Student: The target is a DUF6922 domain-containing protein from Bacteroidales.

Target sequence: MSSQECIGRLSSHLFWDIDLAQADMDRAPAQIVQRVLEYGELSDWRLIRDYYGLDKIVEVCKQLRTLDPVCLSYICAISQTRKEDYRCYRIRQSNPTPWNS

Starting antibody Fv: VH: EVQLVQSGAEVKKPGESLKISCKGSGYKATYYPIGWVRQMPGKGLEWMGIIFYLFDETRYSPSFQGQVTISADKSITTAYLQWSSLKASDTAMYYCAREDKDDFSAFYYWGQGTLVTVSS VL: DIVMTQTPLSSPVTLGQPASISCRSSQSLVGSDGNNYLSWLQQRPGQPPRLLIYKASNRASGVPDRFSGSGAGTDFTLKISRVEAEDVGVYYCMQGSQYPWTFGGGTKVEIK

The two are predicted to dock like this:
Amino acid sequence: MSSQECIGRLSSHLFWDIDLAQADMDRAPAQIVQRVLEYGELSDWRLIRDYYGLDKIVEVCKQLRTLDPVCLSYICAISQTRKEDYRCYRIRQSNPTPWNS
Amino acid sequence: EVQLVQSGAEVKKPGESLKISCKGSGYKATYYPIGWVRQMPGKGLEWMGIIFYLFDETRYSPSFQGQVTISADKSITTAYLQWSSLKASDTAMYYCAREDKDDFSAFYYWGQGTLVTVSS
Amino acid sequence: DIVMTQTPLSSPVTLGQPASISCRSSQSLVGSDGNNYLSWLQQRPGQPPRLLIYKASNRASGVPDRFSGSGAGTDFTLKISRVEAEDVGVYYCMQGSQYPWTFGGGTKVEIK
Repeated sequence: MSSQECIGRLSSHLFWDIDLAQADMDRAPAQIVQRVLEYGELSDWRLIRDYYGLDKIVEVCKQLRTLDPVCLSYICAISQTRKEDYRCYRIRQSNPTPWNS
Repeated sequence: EVQLVQSGAEVKKPGESLKISCKGSGYKATYYPIGWVRQMPGKGLEWMGIIFYLFDETRYSPSFQGQVTISADKSITTAYLQWSSLKASDTAMYYCAREDKDDFSAFYYWGQGTLVTVSS
Repeated sequence: DIVMTQTPLSSPVTLGQPASISCRSSQSLVGSDGNNYLSWLQQRPGQPPRLLIYKASNRASGVPDRFSGSGAGTDFTLKISRVEAEDVGVYYCMQGSQYPWTFGGGTKVEIK
């Protein structure tokens, strides 16, 4: 599946600030991965999982400065990786805020 | 506090269907997967599979793939284990279990168990 | 699948004496972060399992300090320094390193 075919199948609400005709799965994977995780539907998740593969998605997520804690937990659980390996988690630990359950 | 409350014991005949439940409380369901563990009478523990609530994704032990269905309703923080056609060999105790927020490698919280008896 | 082998099958122990349970995995349980993803569970008669030890050596909340875990890689040990009557039950190791998660066969601890 090409980048433009995949972009065309992703939910349009994920790209409210980007011209879809100029969007590219391969040029800005971090933005696409994060938006799908935080705002996407199941079909969006399946699309990026099939396009990038889980290993690539994990690699991208490890370098994100921010990621919703629910989404971080999901990625760690499904990939059998640990949150300490993620930049967004380490940033939160360096600047701790009160944390409930 | 985190609690997992399972549906009550079941007595069934071979060939019948069954769906048992595990209702969680004291946490946000979308954060944590729920696993299912079988214990046959007098035997050890067997990991059956796990469901991830965010996108309802499942992973099964090869021994249980195609034998059961794991599902969830995250709006009521409930996971399910389902058989379409029970066998006598499905007689066992079934536990649900949850990981901790800081460790996705161990089961920190366990349901009380659901005894399923399948006999003619 | 990672095979988990527990020994002994049964461990009769005199009250107040130590017990030691061994668990060996067919593959290393070390994750990319250097942690050993092995846990120990206790199942008292008629009860659901209870977490004792996570990441090989960390005691879970509310677990007495007479329980300790050690080991790394493929070889792990659970020790009970002074066995009490309430420690009777079956103990399981479990690996959480990769799916499918797998359990050891269990070790029955009983008072002789």

Every structure and outcome here reflects a computed view of the interface, not a laboratory measurement.

Numbering each chain sequentially, the first round is VH Y31D+F55Y. VH Tyr31 rests on target Val70, and VH Phe55 sits among target Leu37, Glu41, Leu42, Trp45 and Tyr74. Gain, loss or no change?

Tutor: A predicted loss, so the start remains the reference. No reliable pose emerges, and neither mutation can be blamed alone.

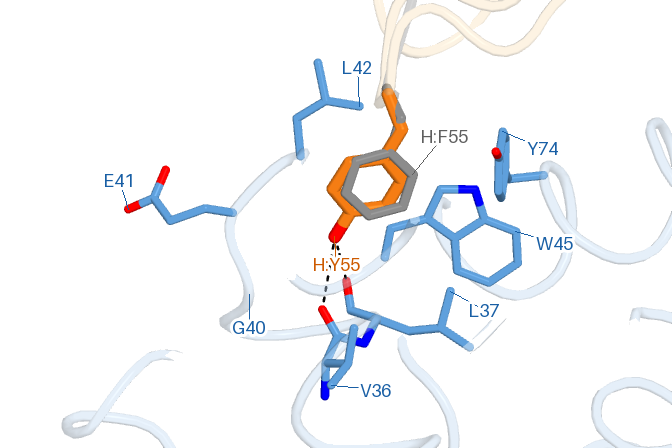
VH F55Y, with the old side chain gray, the new one orange, and target residues including Leu37, Trp45 and Tyr74 blue. Here and below, any dashes link polar atoms that lie close in one sampled model; the description keeps to bonds found in a majority of the models.

Student: In CDR-H3, the backbone of VH Lys101 hydrogen-bonds to target Lys83, and VH Phe104 lies against target Ser73. Does binding get worse or better with VH K101E+F104N?

Tutor: Better, by prediction, and this becomes the reference. VH Glu101 only grazes target Lys83, while VH Asn104 hydrogen-bonds to target Arg82 and the backbone of Cys76 and Thr81. A small amide may suit these polar groups better than a phenyl ring, though either mutation could contribute.

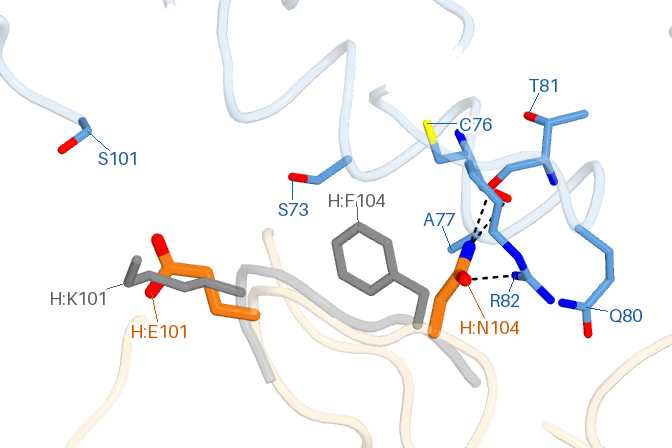
VH K101E+F104N near target Ser73, Cys76, Thr81 and Arg82.

Student: VH F55Y+VL G31A changes the ring beside target Trp45, plus VL Gly31, which has no lasting contact. Is this predicted to be the better binder?

Tutor: No, predicted far worse, with no dependable pose. The added hydroxyl or the loss of a flexible glycine might be hard to accommodate in these loops.

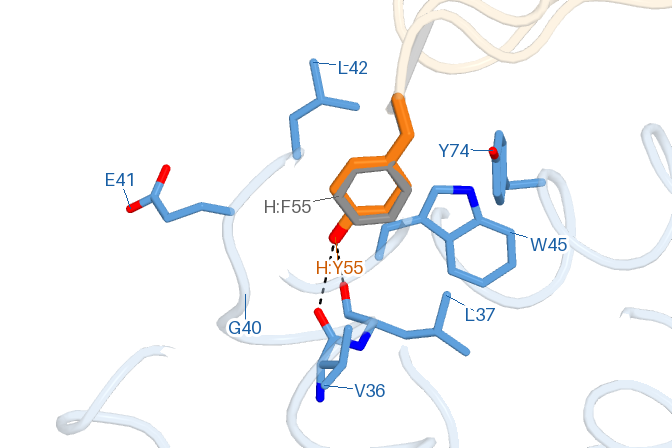
VH F55Y among target Leu37, Leu42, Trp45 and Tyr74.

Student: VL Tyr37 lies against target Arg82 and hydrogen-bonds to it, while VL Gly96 skims target Gln80 and Arg82. What is the verdict on VL Y37E+G96S?

Tutor: Very unfavourable; predicted binding drops sharply and the placement is uncertain. Glutamate could pair with arginine in principle, but charge may be no substitute for the ring's broad surface.

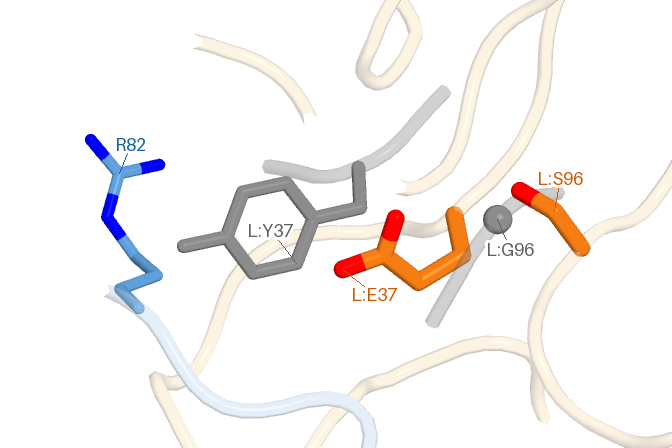
VL Y37E+G96S beside target Arg82.

Student: VL Asp33 also touches target Arg82, close to the like-charged target Glu84. After VL D33W+Y37Q, which replaces it and that same tyrosine, does the antibody attach better?

Tutor: No, it is expected to attach far less well, and no clear pose appears. Disturbing both contacts with target Arg82 may outweigh any relief from charge repulsion.

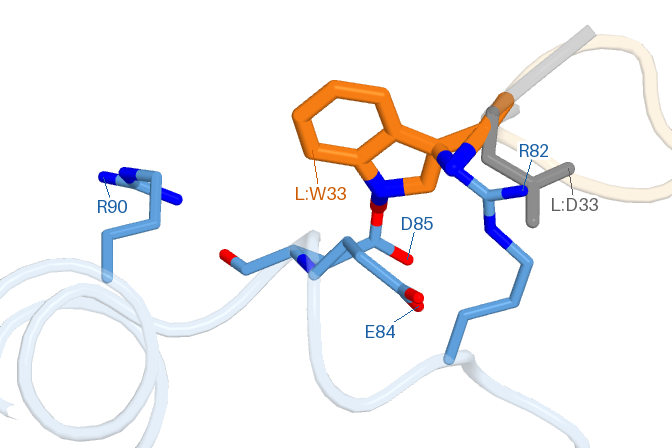
VL D33W with target Arg82, Glu84, Asp85 and Arg90.

Student: VH Y31K+N104E replaces the tyrosine on target Val70 and the asparagine bonded to target Cys76, Thr81 and Arg82. Is it predicted to bind more strongly?

Tutor: No, modelled binding is weaker. VH Lys31 keeps target Val70 and forms a salt bridge with target Asp68, but VH Glu104 finds no stable partner. The pose shifts, and despite some new packing, VH Glu57 loses its hydrogen bond to target Trp45. The lost bonds probably cost more than the bridge returns.

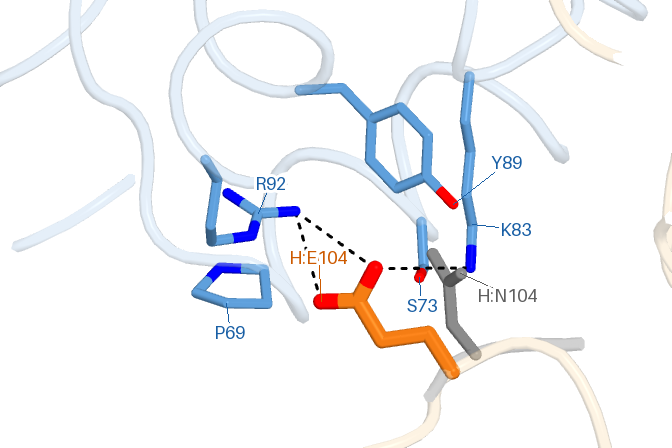
VH N104E near target Pro69, Ser73 and Lys83, with the old binder overlaid on the new pose.

Student: VH Arg59 touches target Ile78 and hydrogen-bonds to its backbone. VH F55T+R59Y replaces it along with the ring beside target Trp45. Gain, loss or no change?

Tutor: A large predicted loss, without a trustworthy pose. Threonine may be too small for the mostly hydrophobic pocket around VH Phe55, though its effect is not isolated.

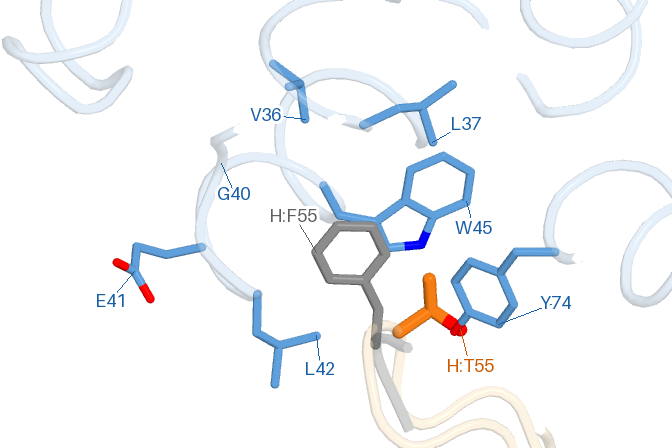
VH F55T among target Leu37, Leu42, Trp45 and Tyr74.

Student: VH Leu54 leans on target Tyr74, and VL Ser97 brushes target Gln80. Is binding worse or better with VH L54F+VL S97R?

Tutor: Worse, the prediction says. VH Phe54 still meets target Tyr74, VL Arg97 only skims target Gln80 and Arg82, and VH Phe55 loses contact with target Glu41. The extra bulk seems to buy little.

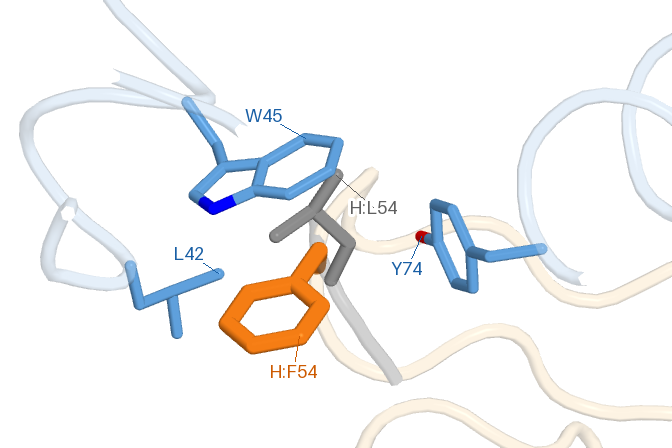
VH L54F near target Leu42, Trp45 and Tyr74, with the old binder overlaid on the new pose.

Student: VL Tyr99 hydrogen-bonds to target Gln80 and the Ala77 backbone, while VH Arg59 holds the backbone of target Ile78. Is VH R59Y+VL Y99F predicted to be the better binder?

Tutor: No, predicted worse. VL Phe99 touches target Ala77 but, lacking a hydroxyl, makes neither bond. VH Tyr59 stays against target Ile78 and trades the backbone bond for one to target Arg49. The original hydrogen bonds probably help locate the antibody in a way packing cannot.

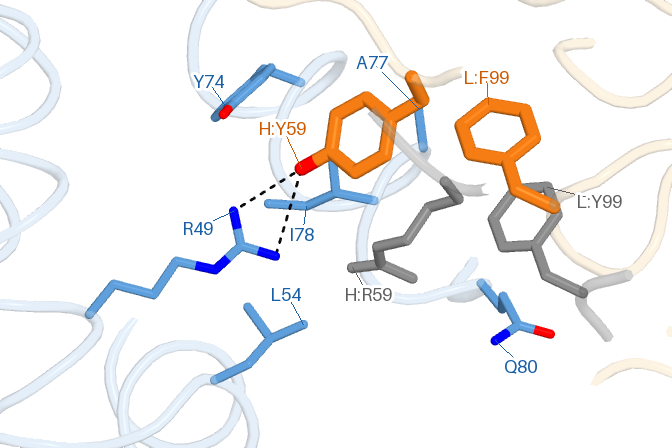
VH R59Y+VL Y99F with target Arg49, Ala77, Ile78 and Gln80.

Student: VH Lys28 has no persistent contact, and VH Tyr31 rests on target Val70. What verdict would you give VH K28T+Y31R?

Tutor: Unfavourable; computed binding goes down. VH Thr28 stays unengaged, while VH Arg31 keeps target Val70 and forms a salt bridge with target Asp68. The pose shifts, and VH Glu57 gains a bond to target Tyr74 but loses packing against Arg49 and Ile78. As with lysine, reaching the aspartate may compromise the fit elsewhere.

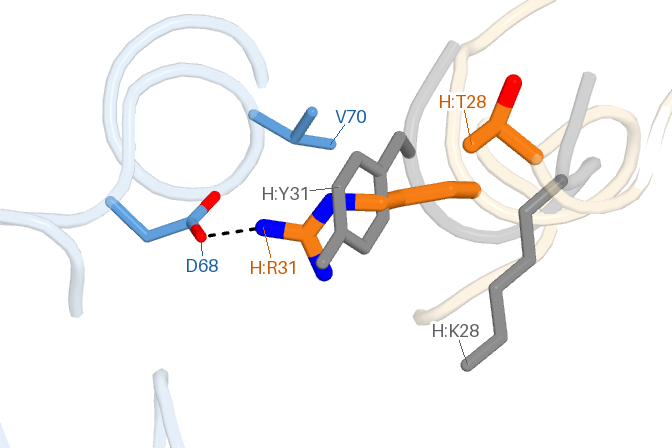
VH K28T+Y31R with target Asp68 and Val70, the old binder overlaid on the new pose.

Student: VH R59W+S105L replaces the arginine on target Ile78 and a serine that just reaches target Arg82. Does the antibody attach better afterwards?

Tutor: No, predicted attachment is far poorer. Two bulkier side chains might crowd the interface, but there is no credible pose to confirm that.

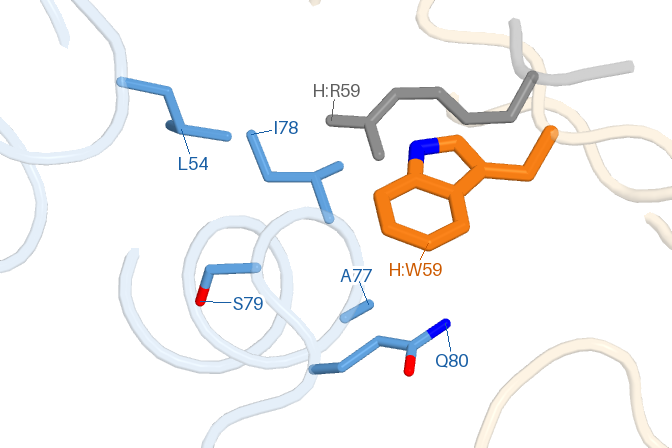
VH R59W near target Ala77, Ile78 and Gln80.

Student: VH F55D+VL G96T changes the pocket phenylalanine and the glycine skimming target Gln80 and Arg82. Is it predicted to bind more strongly?

Tutor: No, far more weakly in the prediction, with no settled pose. Burying a charge among leucines and aromatic rings is generally costly, and the VL glycine may also matter.

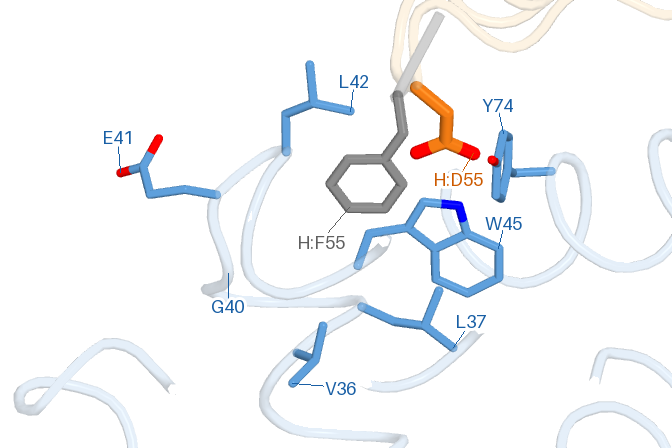
VH F55D near target Leu37, Trp45 and Tyr74, with the variant overlaid on the earlier pose.

Student: VH Pro33 lightly touches target Ala77, and VH Phe55 occupies its pocket by target Trp45. Gain, loss or no change from VH P33G+F55Y?

Tutor: A large predicted gain, making this the reference. VH Tyr55 keeps the ring's packing and adds hydrogen bonds to the backbone of target Val36, Leu37 and Gly40. VH Gly33 makes no consistent contact, and VH Asn104 loses its bond to target Thr81.

Both earlier variants carrying VH F55Y fare worse than their references, so context appears to matter. Glycine may give the tyrosine room to settle, or the earlier partner mutations may be harmful themselves.

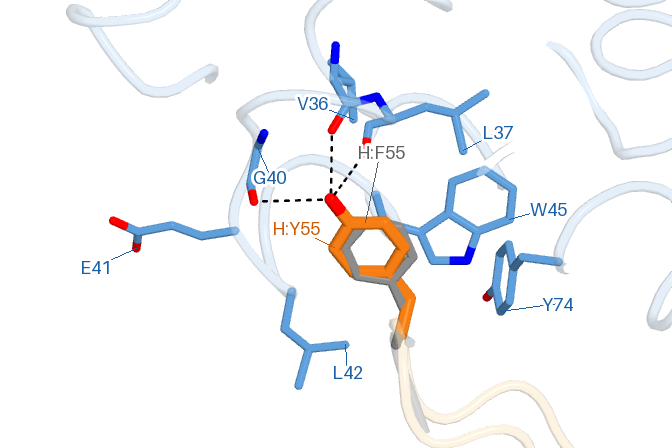
VH F55Y with target Val36, Leu37, Gly40 and Trp45.

Student: VH Y55R+VL Y37Q replaces that pocket tyrosine and the one lying against target Arg82. Does binding get worse or better?

Tutor: Far worse, as modelled, and the pose is unresolved. Losing aromatic packing at both sites is a plausible cause.

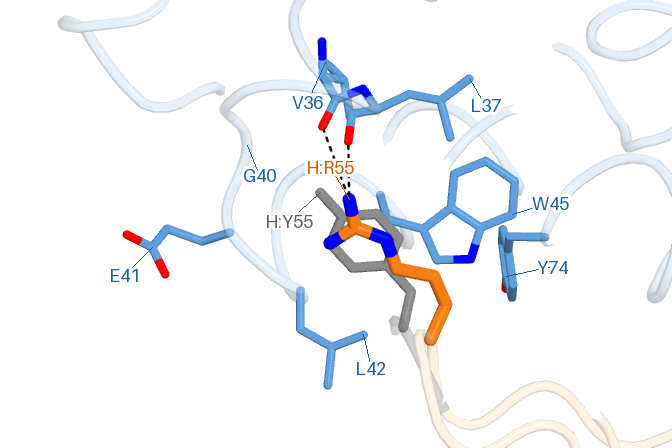
VH Y55R among target Leu37, Glu41, Trp45 and Tyr74.

Student: VH Glu57 forms a salt bridge with target Arg49, hydrogen-bonds to Trp45 and touches Tyr74 and Ile78. VH Asn104 now touches target Ala77 and bonds to Arg82. Is VH E57Q+N104L predicted to be the better binder?

Tutor: No, predicted far worse, with no convincing placement. Glutamine lacks the charge and leucine's side chain cannot hydrogen-bond, so both links to target arginines may suffer.

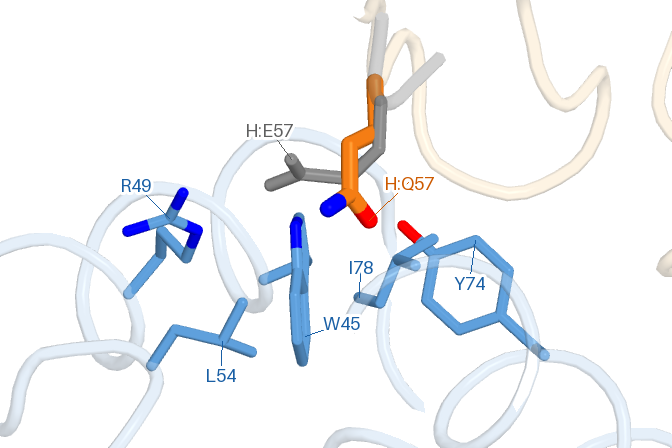
VH E57Q near target Trp45 and Arg49, with the variant overlaid on the earlier pose.

Student: VH Leu54 contacts target Tyr74, and VL Asp33 now touches target Arg82 and Glu84. What is the verdict on VH L54K+VL D33A?

Tutor: Unfavourable; expected binding falls. VH Lys54 keeps target Tyr74 and bonds to the backbone of target Leu37, but VH Tyr55 loses both its bond and its packing there. VL Ala33 retains only target Glu84. The lysine may be competing with its neighbour for one partner.

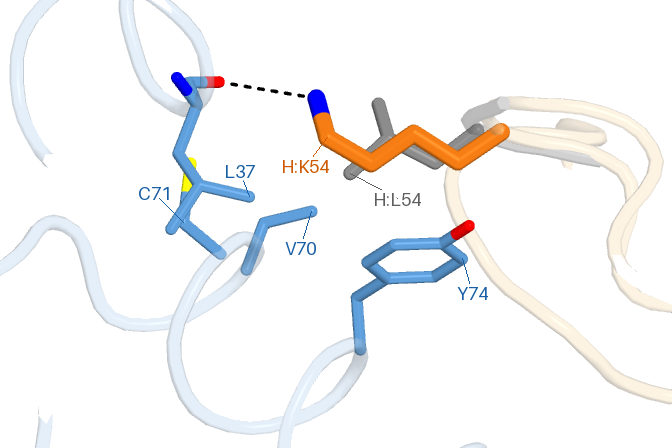
VH L54K beside target Leu37, Val70 and Tyr74.

Student: VH E57V+VL Y37Q replaces the glutamate paired with target Arg49 and the ring on target Arg82. Does the antibody attach better than before?

Tutor: No, it is predicted to attach far less well, with no firm pose. Valine cannot form the salt bridge, but every variant lacking VL Tyr37 also fares badly, so either mutation could be responsible.

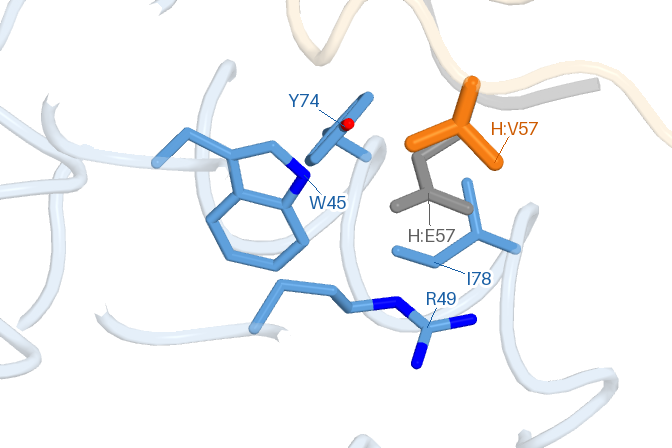
VH E57V near target Trp45, Arg49 and Ile78, with the variant overlaid on the earlier pose.

Student: VH E57Q+VL D33T changes that same glutamate and the aspartate against target Arg82 and Glu84. Is it predicted to bind more strongly?

Tutor: No, computed binding is far weaker, and the pose is doubtful. Glutamine nearly preserves glutamate's shape, which hints that the charge matters, although this mutation never appears alone.

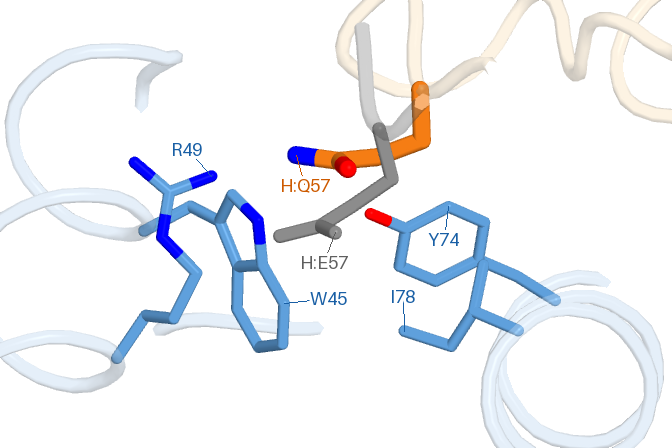
VH E57Q with target Trp45, Arg49, Tyr74 and Ile78.

Student: Which design is best overall?

Tutor: The one carrying VH P33G+F55Y+K101E+F104N, with VL unchanged. It is predicted to bind far better than the start, with moderate confidence in its interface.

Final sequence: VH: EVQLVQSGAEVKKPGESLKISCKGSGYKATYYGIGWVRQMPGKGLEWMGIIFYLYDETRYSPSFQGQVTISADKSITTAYLQWSSLKASDTAMYYCAREDEDDNSAFYYWGQGTLVTVSS VL: DIVMTQTPLSSPVTLGQPASISCRSSQSLVGSDGNNYLSWLQQRPGQPPRLLIYKASNRASGVPDRFSGSGAGTDFTLKISRVEAEDVGVYYCMQGSQYPWTFGGGTKVEIK

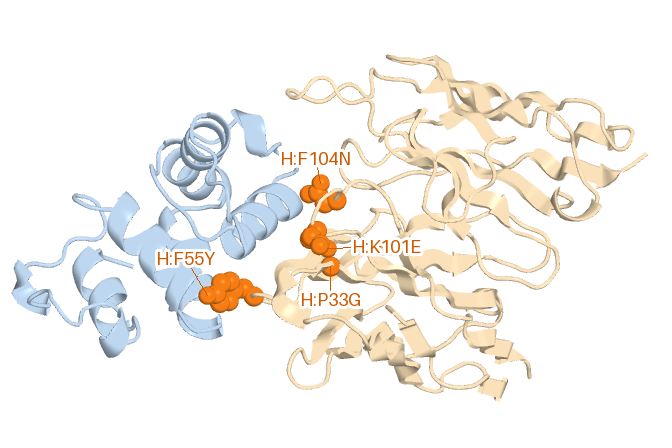
The final complex, with the target pale blue, the binder pale orange and side chains that differ from the start as orange spheres.

Student: What does this target want from a binder?

Tutor: The predictions favor an aromatic ring at VH 55, in the pocket lined by target Leu37, Leu42, Trp45 and Tyr74. The best version is a tyrosine that also bonds to the target backbone, accompanied by VH Gly33. Nearby, they favor hydrophobic VH Phe52 and Leu54 on target Tyr74, acidic VH Glu57 facing target Arg49, and VH Arg59 bonding to the backbone of target Ile78.

Around target Arg82, they favor the small amide of VH Asn104, introduced alongside VH Glu101, and the ring of VL Tyr37. VL Tyr99 supplies a hydroxyl for the backbone of target Ala77.

They disfavor small or charged residues at VH 55, neutral ones at VH 57, aromatics at VH 59, replacing VL Tyr37, and trading VH Tyr31 for a charge, even one that adds a salt bridge. Since the mutations all come in pairs, each single-position preference remains an inference.